# Nanobody variants against a cyclic nucleotide-binding domain-containing protein

Target, from Nitrososphaerota (possibly one domain of the protein): MGEIGEVMHLARSGRLIVKLSSEARPGEILVDASGKRVGKIAELIGPVKAPYASVIPMTDRTAKLVGAKVFSAGMAKPARRQRR

Starting nanobody: QVQLQESGGGSVQAGGSLRLSCVASGSNLDVKSMDWYRQAPGKQRELVAGIMYDGDTIYGDFVKGRFTISRDNAKNTVYLQMDSLKPEDTAVYYCAAVIRGARLVFQYYWGHGTQVTVSS

The site combines a loop carrying target S34, G35, K36 and R37, a largely nonpolar patch around V31, F71 and A73, and the stretch around K77. Initially, binder CDR1 and CDR2 face the loop, while CDR3 covers the patch and pairs with the target backbone.

All structures and binding outcomes here are computed; none comes from measurement. Numbering is sequential along each chain, not an antibody scheme. Each variant is built on and compared with the template, the best design so far.

## D35N

The predicted effect is strongly negative. Binder D35 in CDR1 forms a salt bridge with target R37, whereas the variant has no reliable pose. Asparagine keeps the size but removes the charge, suggesting that the charge matters.

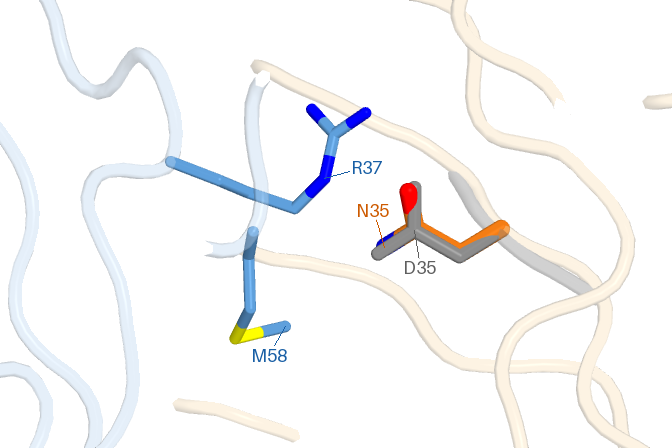
D35N overlaid on the template pose near target R37 and M58, with the old side chain gray, the new one orange and target residues blue. Throughout, dashed lines are the polar contacts of just the one model drawn; the discussion ignores those that don't recur across predictions.

## D35N/Y53I/F106L

This variant ranks far lower and cannot be placed confidently. Besides neutralizing D35, it removes aromatic rings from binder Y53, against target S34, and F106, against the nonpolar patch. D35N alone is already very damaging, so their cost is unknown.

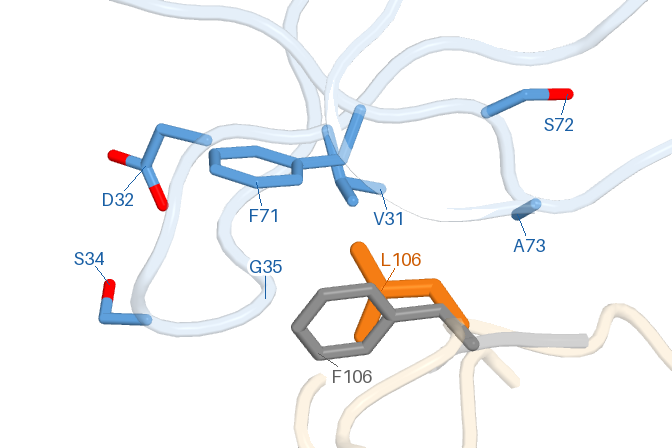
F106L overlaid on the template pose near target V31, G35, F71 and A73.

## Q107P

The model makes this variant less likely to bind. Binder Q107 rests against target K77, and no dependable pose emerges with proline. Its constrained backbone may disturb the pairing of neighboring binder Y108 with the target.

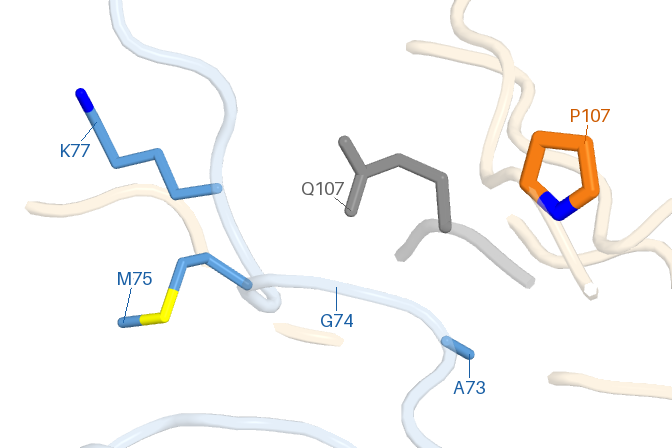
Q107P near target A73, M75 and K77.

## G50R

G50R ranks much lower, with its placement uncertain. Binder G50 only grazes target R37. A long, positive side chain here probably crowds and repels that arginine.

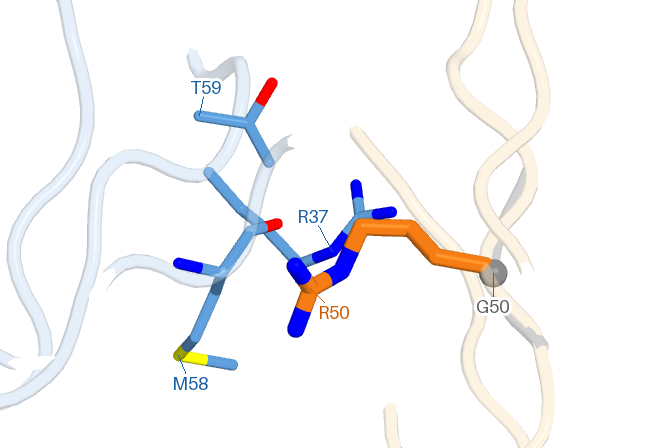
G50R overlaid on the template pose near target R37, M58 and T59.

## M52D

The predicted effect is positive. Binder M52 in CDR2 lies against target K36. Aspartate keeps that contact and adds a salt bridge to R37 and a hydrogen bond to its backbone, so charge complementarity likely explains the gain. Binder D35 loses its packing against R37, while Q3 gains contact with target Q82. M52D enters the template.

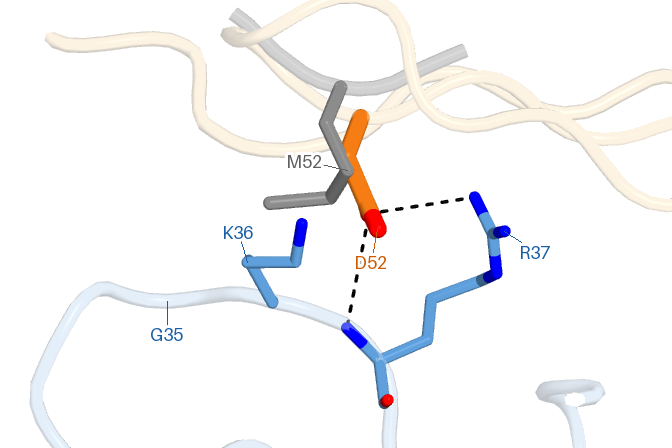
M52D beside target G35, K36 and R37.

## I51Y/R100G/L104I

This combination ranks lower. Binder position 51 still just brushes target R37, position 100 still has no stable contact, and I104 meets target F71 as leucine does. Binder Q3 loses Q82, but the contacts offer no clear explanation.

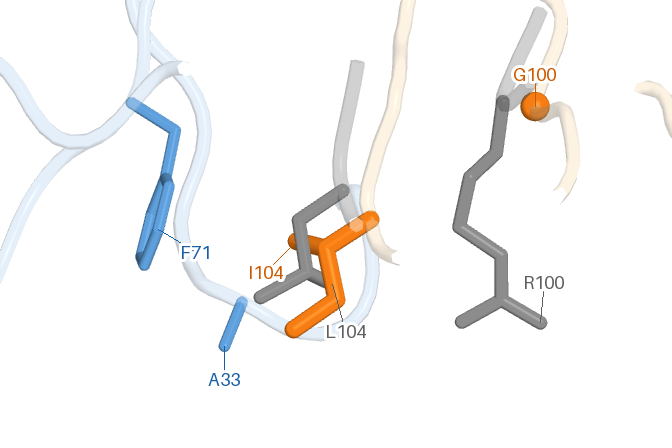
L104I and R100G with target A33 and F71.

## K32S/G50E/Y108W

By the model, binding is much less likely, and no pose is trustworthy. In the template, binder K32 touches target G35, G50 lies near R37, and Y108 contacts I29 and A76. Glutamate could complement R37, yet position 50 may lack room for it. No single replacement can be blamed.

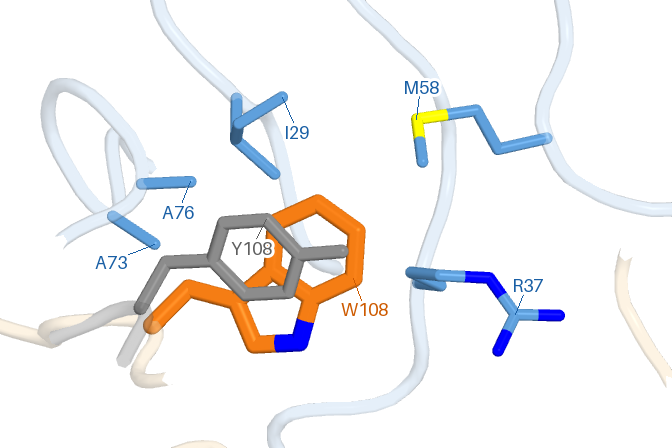
Y108W near target I29, A73 and A76.

## D56I

The predicted effect is negative. Binder D56 forms a salt bridge with target K36, whereas isoleucine only skims K36 and R61. Binder S33 and I58 also lose contacts with target R37 and M58, respectively. New hydrogen bonds from binder Q107 to the target backbone apparently do not compensate.

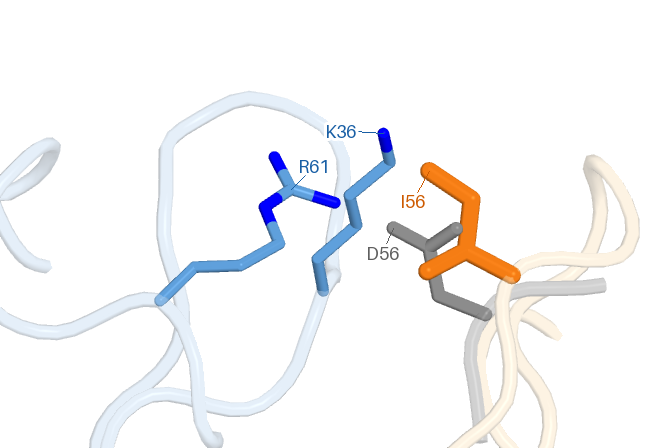
D56I near target K36 and R61.

## M34F

M34F ranks higher and joins M52D in the template. Neither methionine nor phenylalanine makes steady contact with the target, so the contacts do not explain this. The ring may support CDR1 from within the nanobody.

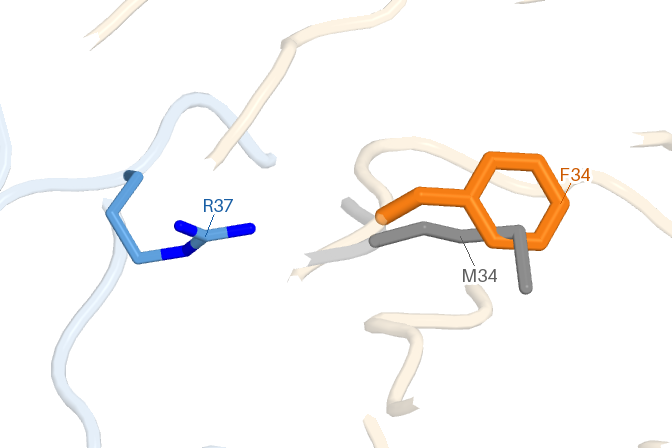
M34F with target R37.

## F34N/F106L/Y108R

The predicted effect is large and negative, with no reliable pose. Binder F34 becomes polar, F106 loses the ring that covers target V31, F71 and A73, and arginine replaces Y108 beside target I29 and A76. Any of these could contribute.

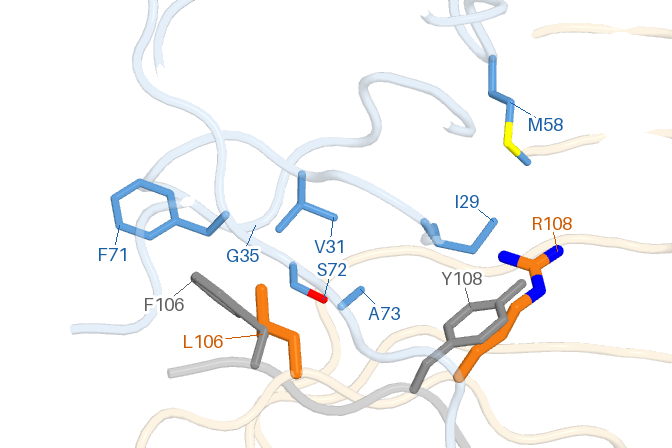
F106L and Y108R near target I29, V31, F71 and A73.

## S33T/R103P/Y108Q

This variant is more likely to bind, by the model. Binder T33 retains contact with target R37, and position 103 has no lasting contact before or after. Q108 gives up packing against target I29 and A76 but keeps the backbone hydrogen bond with A73.

Elsewhere, the backbone of binder F34 gains a hydrogen bond to R37, D52 loses its bond to the R37 backbone, and V98 leaves target V31. Credit cannot be divided among the replacements, and all three enter the template.

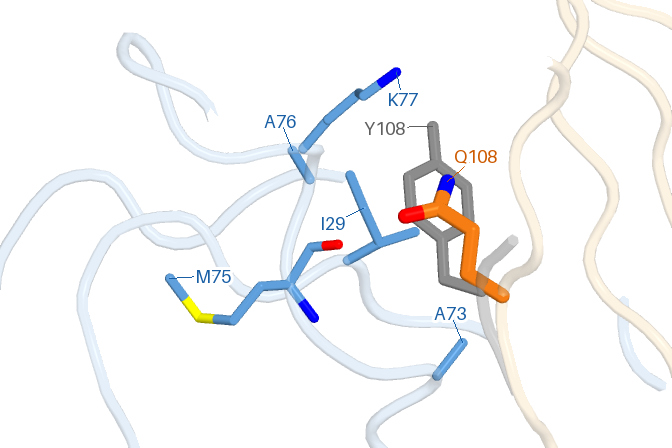
Y108Q near target I29, A73, A76 and K77.

## L104F

The ranking is essentially unchanged, and the template keeps leucine. Either side chain at binder position 104 lies against target A33 and F71, so the larger ring seems tolerated without adding anything.

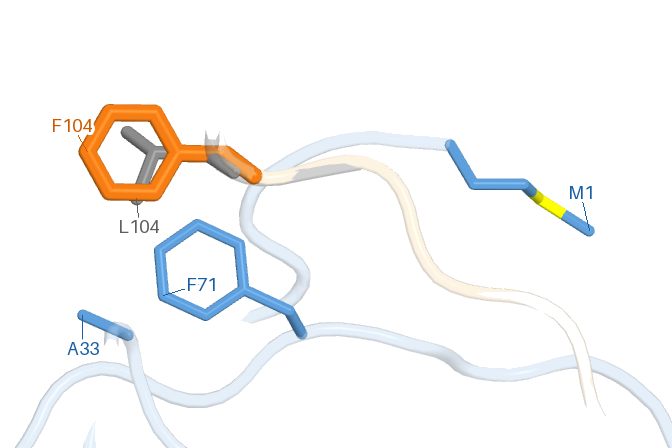
L104F beside target M1, A33 and F71.

## F34E

F34E ranks lower. Binder position 34 loses its backbone hydrogen bond to target R37, and Y53 loses its hydrogen bond to target S34. Glutamate forms no salt bridge. This side chain probably faces inward, where a charge could unsettle CDR1.

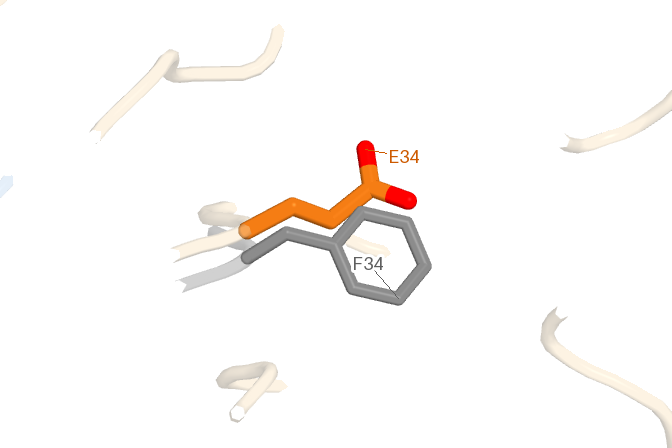
Close-up of F34E, with no target residue near enough to be drawn.

## I51Q/D52Y/Q108I

The model rates binding as far less likely. Binder Y52 still touches target K36 but lacks aspartate's salt bridges to K36 and R37, and Q51 loses a marginal R37 contact. I108 adds packing against target I29 and A73. Other contacts shift, including loss of the hydrogen bonds from binder F34 and Y53. The missing charge is a plausible cause, though not isolated here.

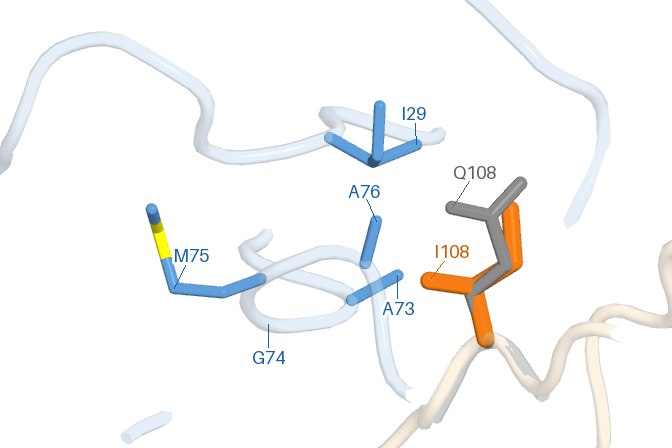
Q108I near target I29, A73 and A76, with the old binder overlaid on the new pose.

## D54E/V98L/Q108L

These replacements rank far lower. Binder E54 preserves the salt bridge to target K36, L98 adds contact with V31, and L108 keeps the backbone bond with A73. However, target R37 loses packing from binder T33, the hydrogen bond from F34 and the salt bridge from D52. That loosening may explain the drop, although its source is unclear.

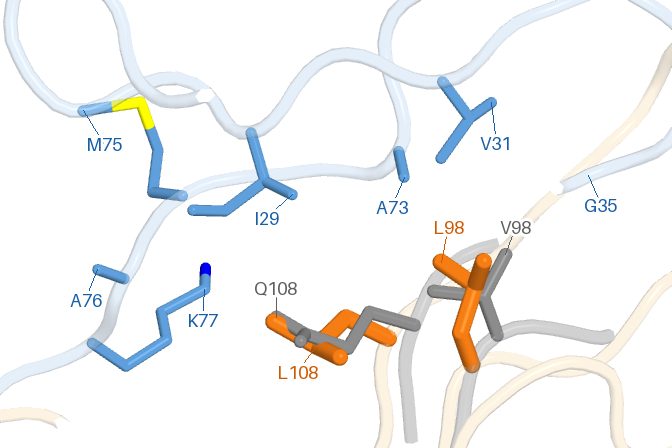
Q108L and V98L near target I29, V31 and A73.

## D52S

The predicted effect is negative. Serine at binder position 52 still touches target K36 but loses the salt bridges to K36 and R37. Binder F34 also loses its hydrogen bond to R37, while D56 gains packing against K36. Aspartate's advantage over both serine and methionine points to charge rather than small size alone.

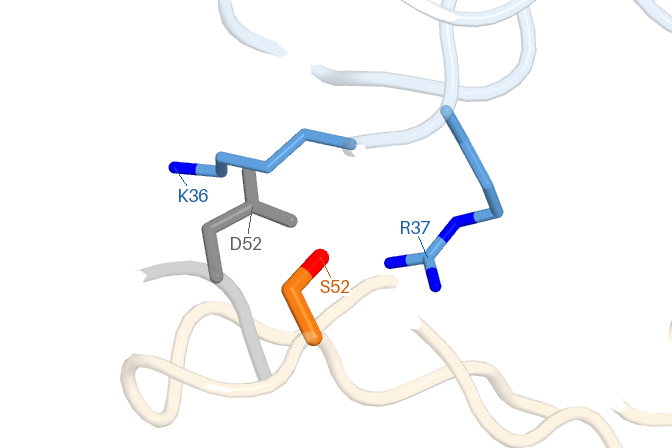
D52S beside target K36 and R37.

## D35S/Y53M/V98T

Binding is much less likely by the model, which finds no convincing pose. The replacements remove binder D35's salt bridge to target R37, take away the Y53 side chain beside S34 and K36, and make position 98 more polar next to A73. The result agrees with D35N, but the other replacements may contribute.

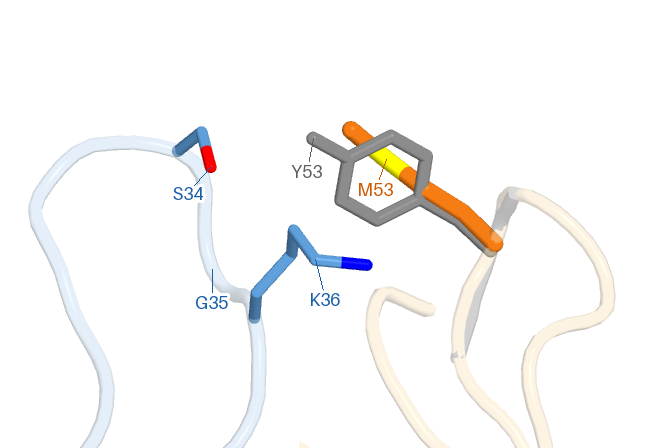
Y53M overlaid on the template pose near target S34, G35 and K36.

## I51V/D54N/D56L

This variant ranks much lower, and its pose is unresolved. Binder I51 has only marginal contact with target R37, but D54 and D56 both form salt bridges with K36. Neutralizing them is the likely cause, consistent with D56I, although D54N is never tested alone.

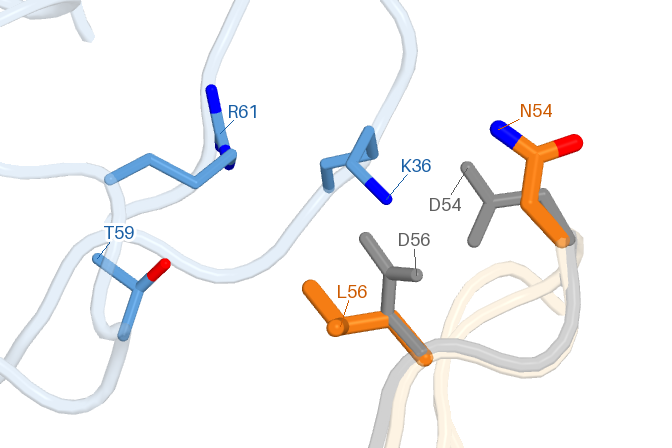
D56L and D54N overlaid on the template pose near target K36, T59 and R61.

## What the predictions favor

The best design carries S33T/M34F/M52D/R103P/Y108Q. It ranks far higher than the start, and its predicted interface is moderately confident.

Final nanobody: QVQLQESGGGSVQAGGSLRLSCVASGSNLDVKTFDWYRQAPGKQRELVAGIDYDGDTIYGDFVKGRFTISRDNAKNTVYLQMDSLKPEDTAVYYCAAVIRGAPLVFQQYWGHGTQVTVSS

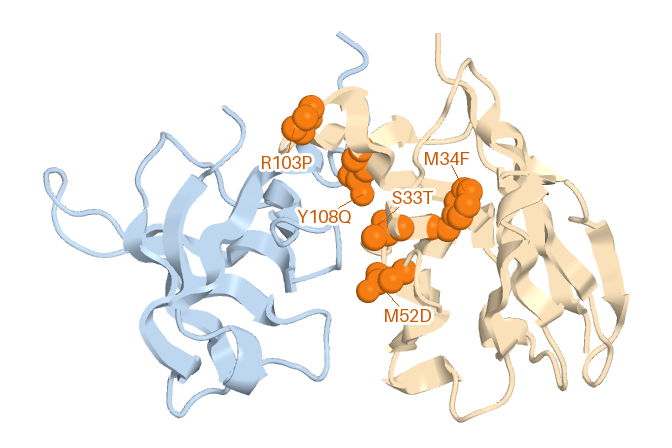
The final complex, with the target pale blue, the binder pale orange and side chains that differ from the start as orange spheres.

Above all, the predictions favor acidic side chains around target K36 and R37. Binder D35 pairs with R37, D54 and D56 with K36, and D52 with both. Single replacements support D35, D52 and D56, while the evidence for D54 is less direct. Binder Y53 adds packing and a hydrogen bond at target S34.

On the nonpolar patch, binder F106 contacts target V31, F71 and A73, though it is only replaced in combinations. Position 104 accepts leucine or phenylalanine. Position 108 pairs with target A73 through its backbone and need not be aromatic. Position 34 does best with phenylalanine, probably for internal support.

The predictions argue against neutralizing the aspartates that face K36 and R37, and against arginine at binder position 50, glutamate at 34 or proline at 107.